# Shaping a minibinder against a DUF4440 protein

The starting design was a 63-residue helical minibinder set against a DUF4440 domain-containing protein from Bacteroidota.

Target: MLLMVSYNHLLKIIKKERFMIYSLSNFINTSINQFFCNLTQLFKNLNNNPMKQLLATVLLIISGFSCINNNPQELIDEDRMFSKFSKAHGMNKAFIEFAHDSAVILRDHSMPVVGIGQLSKLYSRPDTSFSLIWEPLYGAIARSGDLGYTYGTYTLKLTDSVAYGTYVTIWRKTPKGWKFVLDTGNDGLAE

Starting design: MTKAEKDAEQMLKNNPDATEEEIEQELRRRFDDGDIDDQMFQPLLIIFRQPVRRRRRRREDDD

A model of the two together, with the target as the first chain:
Amino acid sequence: MLLMVSYNHLLKIIKKERFMIYSLSNFINTSINQFFCNLTQLFKNLNNNPMKQLLATVLLIISGFSCINNNPQELIDEDRMFSKFSKAHGMNKAFIEFAHDSAVILRDHSMPVVGIGQLSKLYSRPDTSFSLIWEPLYGAIARSGDLGYTYGTYTLKLTDSVAYGTYVTIWRKTPKGWKFVLDTGNDGLAE
Amino acid sequence: MTKAEKDAEQMLKNNPDATEEEIEQELRRRFDDGDIDDQMFQPLLIIFRQPVRRRRRRREDDD
Repeated sequence: MLLMVSYNHLLKIIKKERFMIYSLSNFINTSINQFFCNLTQLFKNLNNNPMKQLLATVLLIISGFSCINNNPQELIDEDRMFSKFSKAHGMNKAFIEFAHDSAVILRDHSMPVVGIGQLSKLYSRPDTSFSLIWEPLYGAIARSGDLGYTYGTYTLKLTDSVAYGTYVTIWRKTPKGWKFVLDTGNDGLAE
Repeated sequence: MTKAEKDAEQMLKNNPDATEEEIEQELRRRFDDGDIDDQMFQPLLIIFRQPVRRRRRRREDDD
């Protein structure tokens, strides 16, 4: 009951943010885009005040120009939300919620798991006997603005046992926000 | 976890000297028998094949 309420609340927050971003971007035009991109970046680099960032965004919308923002922090934050969702609601729900329809998971000693249909079957059990959380260490977004990757370390817990490793997640930006298209990892850290 | 999954976990805990190959073979056998499923195979493998020092070295030797 409480996990379901937290899950729905977190989902509502994520969907609201993504809907607002895509709704606003539909009114953007490119003729003076570079000028407003530079201004928006300046506001983000100074003090990082949310009201200043909102104002810059509103100004871009009023002008009818879009800013293709390739700031990797956007993708790092998305990956952190993915990890936070996994902690709160379990890996199965997280991987389904954040997956692109064409997503691929690579696992040791297994053929690739390809597409949301196969992922949904793999992650269909409601049991969360184990937890998977991770911390992004780095992110990058391609010049196109619609493809990027994150990598970092993960923690896997099962009852009183724990394991660590590294991972990489590749993301594509869609009208609904960032969705992962490939996820894989390696077990073990030094030592 | 199901009873069979808990039994697999306990068997691995009881055999801390098992090699990585032995762990994989045991998990593969239990998977083939239907005692663990595809989703539990990977967490059990990842957890119990890491790291060998936790299985055998005495804690005093590390100090």

The binder's third helix made most of the contacts. Its Pro43, Leu44, Ile46 and Ile47 lay across a hydrophobic patch formed by the target's Phe130, Leu156 and Leu158. Around them, binder Asp38 and Arg49 formed salt bridges, while the first two helices added mostly polar contacts. All structures here were computed, and every binding outcome is a prediction from them, not a measurement.

## 1. Positions 5, 24 and 44

With tryptophan in place of Glu5, aspartate in place of Glu24 and asparagine in place of Leu44, computed binding fell sharply. No reliable pose emerged. The original residues had, respectively, paired with target Arg125, hydrogen-bonded to target His109 and rested on target Leu158. Any of these could have mattered.

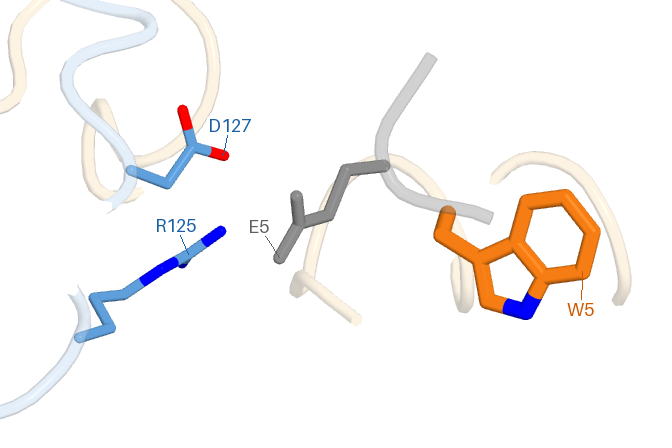
Tryptophan in place of Glu5, overlaid on the earlier pose near target Arg125 and Asp127, with the old side chain gray, the new orange and target residues blue. In every panel, a dashed line is a polar contact in that particular model; the discussion ignores those that don't recur across predictions.

## 2. Positions 13, 44 and 46

Once glutamine replaced Lys13, phenylalanine Leu44 and valine Ile46, the candidate became a far weaker predicted binder. It could not be placed confidently. The changes removed the charge facing target Asp160 and reshaped side chains touching target Leu158 and Leu156, so the cause remained ambiguous.

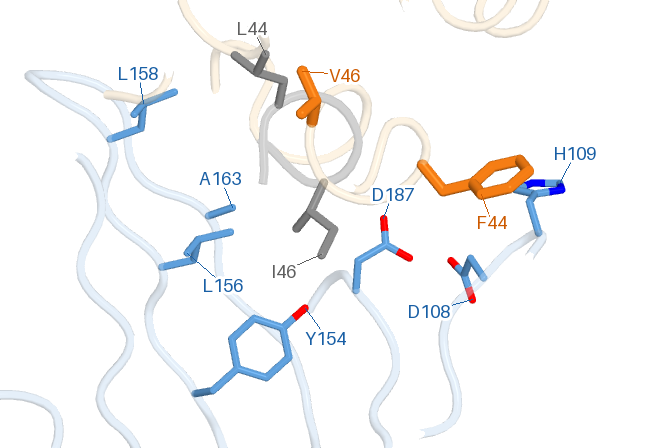
Phenylalanine in place of Leu44 and valine in place of Ile46, overlaid on the earlier pose near target Leu156 and Leu158.

## 3. Position 38

Glutamate in place of Asp38 increased predicted affinity, and this became the working design. The residue gave up its salt bridge to target Arg107 but stayed against target Leu122. Binder Gln42, Ile47 and Gln50 gained contacts with target Ser110, Val162 and Ala163, suggesting that the longer side chain let the helix settle better.

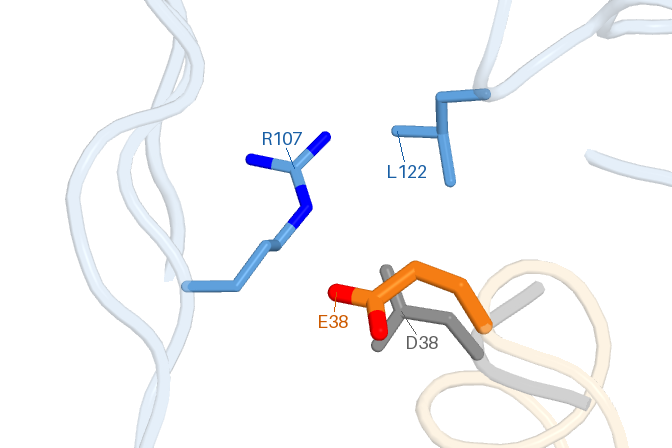
Glutamate in place of Asp38, beside target Arg107 and Leu122.

## 4. Position 40

With glutamate in place of Met40, the candidate was expected to bind far less avidly. The model found no convincing pose. Methionine had lain against target Arg125 and Phe130, and a carboxylate probably suited that aromatic surface poorly, despite the nearby arginine.

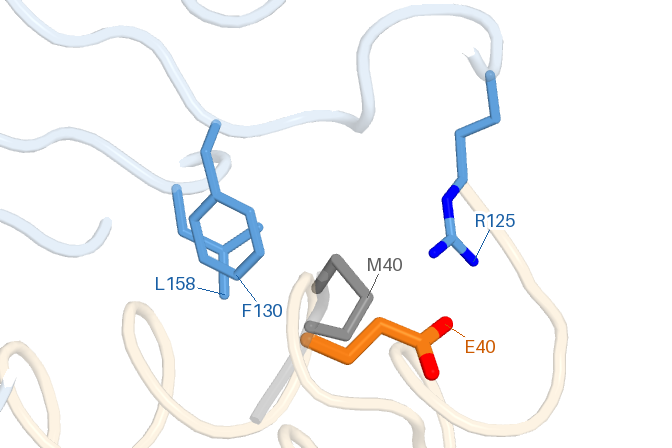
Glutamate in place of Met40, near target Arg125, Phe130 and Leu158.

## 5. Position 50

Isoleucine in place of Gln50 put predicted binding far below the working design's. Its placement was again uncertain. Glutamine had touched target Ala163 and hydrogen-bonded to the backbone of target Tyr164. An isoleucine side chain cannot make that bond, a plausible reason for the drop.

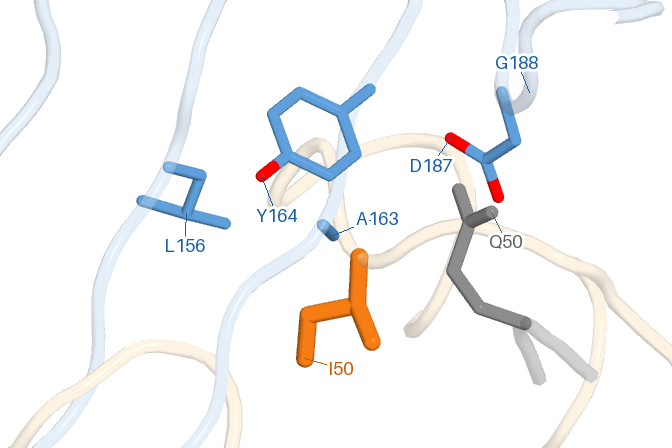
Isoleucine in place of Gln50, overlaid on the earlier pose near target Ala163 and Tyr164.

## 6. Position 43

Computed binding rose markedly with isoleucine in place of Pro43, and the change was carried forward. Proline had been touching only target Phe130, whereas isoleucine also reached target Leu158. It likely covered the hydrophobic patch better, and restoring a backbone NH may have steadied the helix.

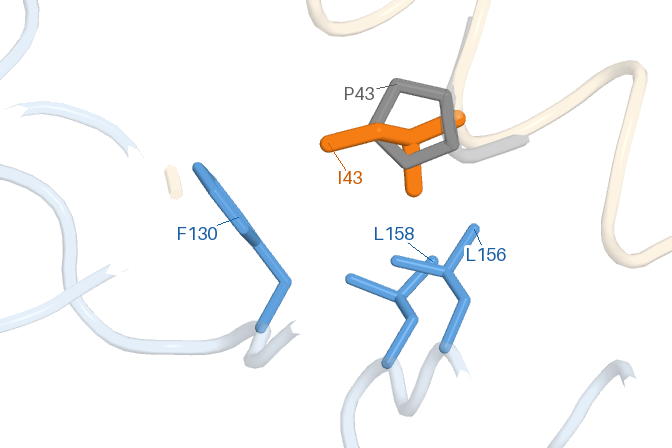
Isoleucine in place of Pro43, among target Phe130, Leu156 and Leu158.

## 7. Position 45

Once phenylalanine replaced Leu45, predicted binding weakened. Both side chains lay against target His109, but binder Phe41 now lost touch with that histidine, and binder Ile47 with target Val162. The larger ring may have crowded its neighbors.

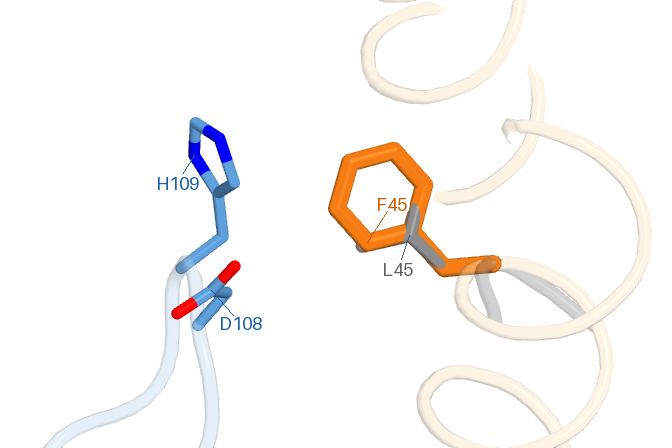
Phenylalanine in place of Leu45, beside target Asp108 and His109.

## 8. Position 2

Valine in place of Thr2 greatly decreased predicted affinity. Neither residue made a lasting target contact, so the explanation was probably indirect. Binder Met1 lost its backbone hydrogen bond to target Asp127 and its contact with target Ser129. Threonine often caps the start of a helix, which valine cannot do.

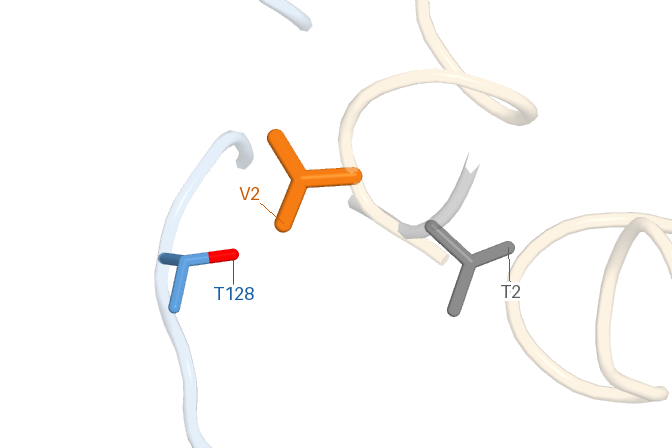
Valine in place of Thr2, near target Thr128.

## 9. Position 24

With threonine in place of Glu24, the candidate was expected to bind much as before, and the working design stood. Both residues leaned on target His109, suggesting that the charge was dispensable.

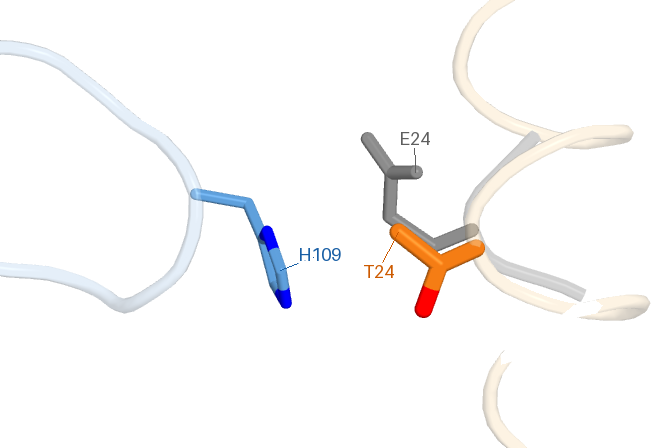
Threonine in place of Glu24, beside target His109.

## 10. Position 39

Tyrosine in place of Gln39 left the candidate far below the working design in predicted binding. It kept the hydrogen bond to target Asn92 and the contacts with target Tyr123, Arg125 and Phe130, so local contacts did not explain the fall. Farther away, binder Met1 lost its bond to target Asp127.

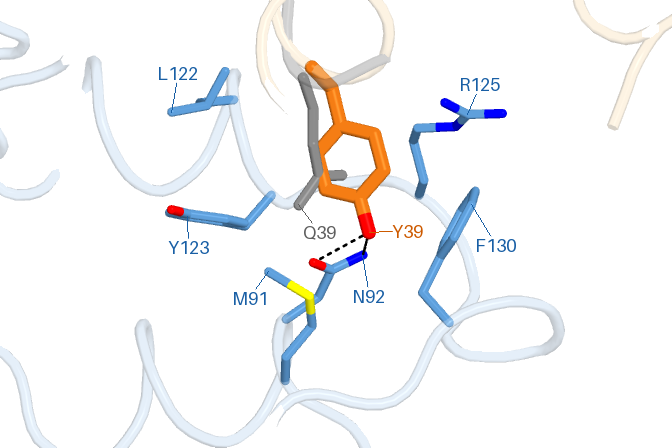
Tyrosine in place of Gln39, among target Asn92, Tyr123, Arg125 and Phe130.

## 11. Position 38

Computed binding declined with aspartate in place of Glu38. The salt bridge to target Arg107 returned, while binder Phe41 came away from target His109. As in candidate 3, the longer acid was preferred even without that ion pair.

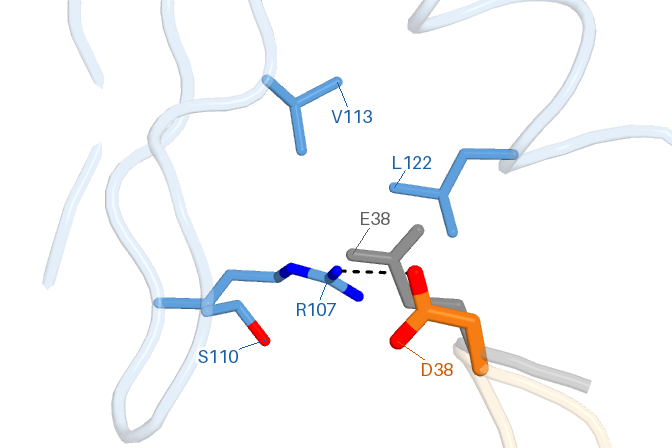
Aspartate in place of Glu38, near target Arg107 and Leu122.

## 12. Position 58

Once alanine replaced Arg58, predicted binding was neither tighter nor weaker, and the change was not kept. A hydrogen bond to target Tyr164 disappeared, while binder Arg53 paired with target Asp187. The lost bond was apparently minor or compensated.

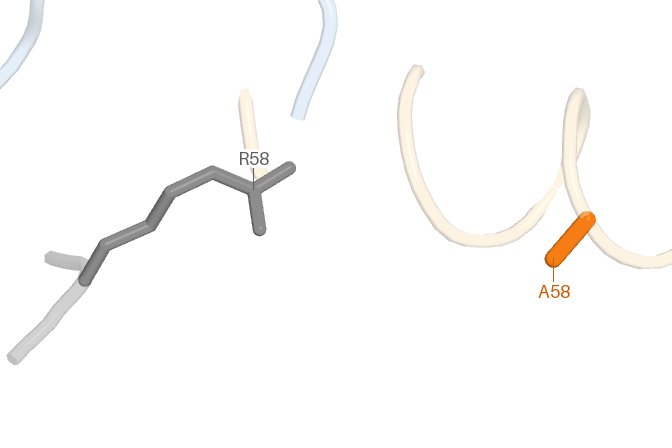
Alanine in place of Arg58, with the old binder overlaid on the new pose and no target residue near enough to draw.

## 13. Positions 38, 46 and 62

Histidine in place of Glu38, phenylalanine in place of Ile46 and glutamine in place of Asp62 together cut predicted affinity severely. No dependable pose remained. The first two had contacted target Leu122 and Leu156, while Asp62 only grazed target Lys157. The new rings may have crowded the interface, though neither was tested alone.

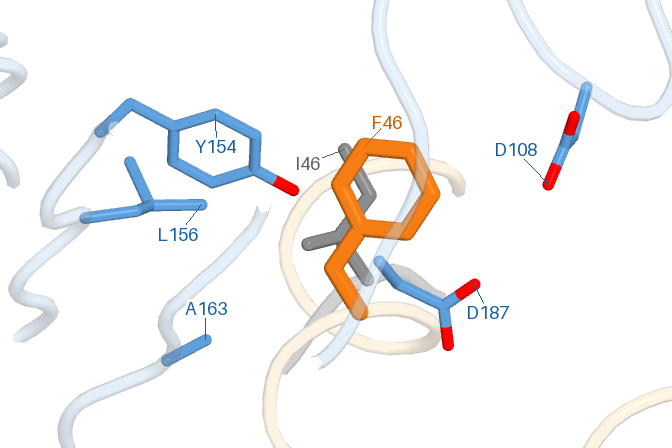
Phenylalanine in place of Ile46, near target Tyr154, Leu156 and Asp187.

## 14. Positions 39, 46 and 51

With asparagine in place of Gln39, threonine in place of Ile46 and leucine in place of Pro51, the candidate was expected to bind more avidly, and it became the working design. Binder Asn39 kept the hydrogen bond to target Asn92 and the contact with target Tyr123, trading target Arg125 and Phe130 for Leu122. Binder Thr46 stayed on target Leu156, and binder Leu51 just brushed target Ser161.

Binder Arg53 and Arg54 gained polar contacts with target Asp187 and the Val162 backbone. Removing the proline may have regularized the helix, but no single change could be credited.

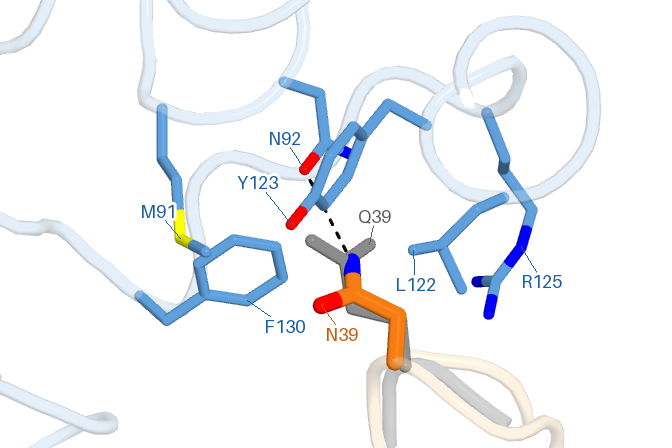
Asparagine in place of Gln39, near target Asn92, Leu122 and Tyr123.

## 15. Position 24

Leucine in place of Glu24 placed predicted binding below the working design's. It still touched target His109 but lost the hydrogen bond glutamate made in this design, and binder Leu44 and Ile47 slipped off target Leu158 and Leu156. Since threonine had been tolerated, polarity seemed more important than charge.

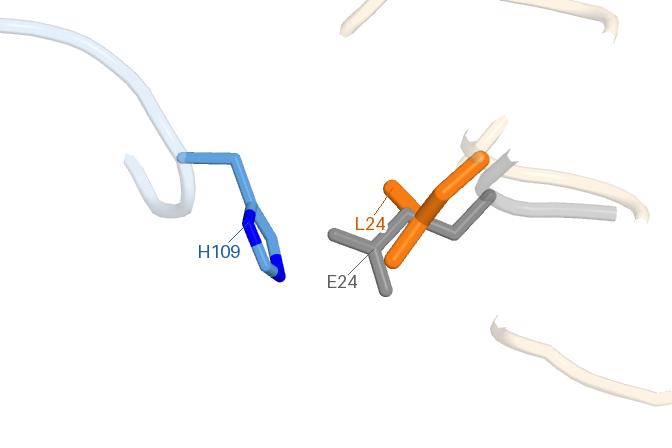
Leucine in place of Glu24, beside target His109.

## 16. Position 2

Computed binding dropped steeply when valine was again put in place of Thr2. Either residue merely skimmed target Arg125. Binder Met1 once more lost its bond to target Asp127, consistent with threonine organizing the N-terminus.

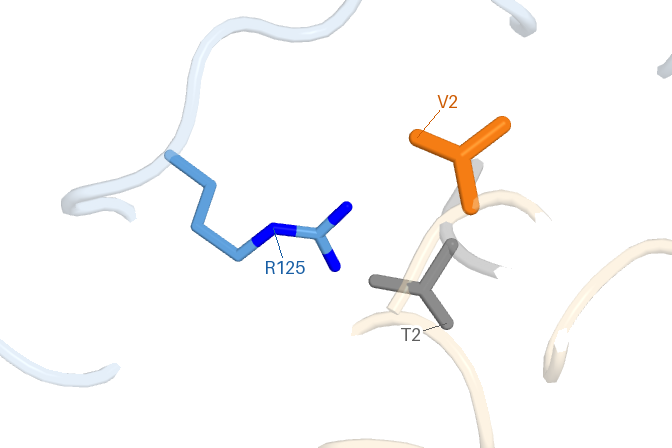
Valine in place of Thr2, near target Arg125.

## What this target wants

Candidate 14 was the best overall, with a confidently modeled interface and far stronger predicted binding than the start. It carried five changes: Glu38, Asn39, Ile43, Thr46 and Leu51.

Final design: MTKAEKDAEQMLKNNPDATEEEIEQELRRRFDDGDIDENMFQILLTIFRQLVRRRRRRREDDD

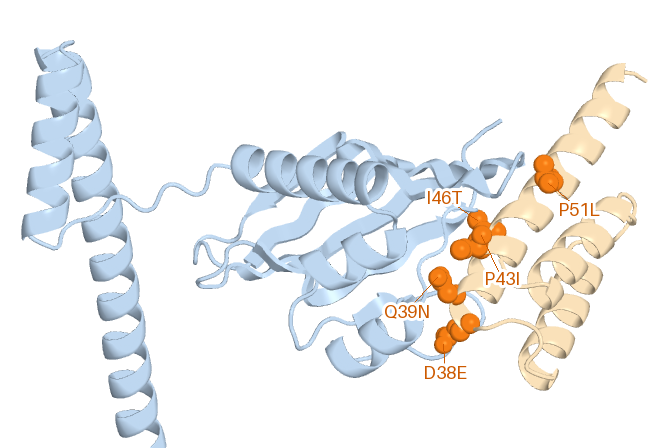
The final complex, with the target pale blue, the binder pale orange and the changed side chains as orange spheres.

The predictions favored a helix laying hydrophobic side chains across the target's Phe130, Leu156 and Leu158. In the binder, that meant methionine at 40 and isoleucine at 43, supported by Leu44 and Ile47, with threonine accommodated at 46.

Around this core, they favored glutamate at binder position 38, a small amide at 39 facing target Asn92, glutamine at 50 reaching the backbone of target Tyr164, and a polar residue at 24 beside target His109. Binder Arg49 and Arg53 paired with target Asp187, though neither was varied. Threonine at binder position 2 mattered despite scarcely meeting the target.

The changes to avoid in the binder, by these predictions, were an acid at 40, aromatic rings at 39 or 45, reverting to aspartate at 38, and hydrophobic replacements for the polar residues at 2, 24 and 50.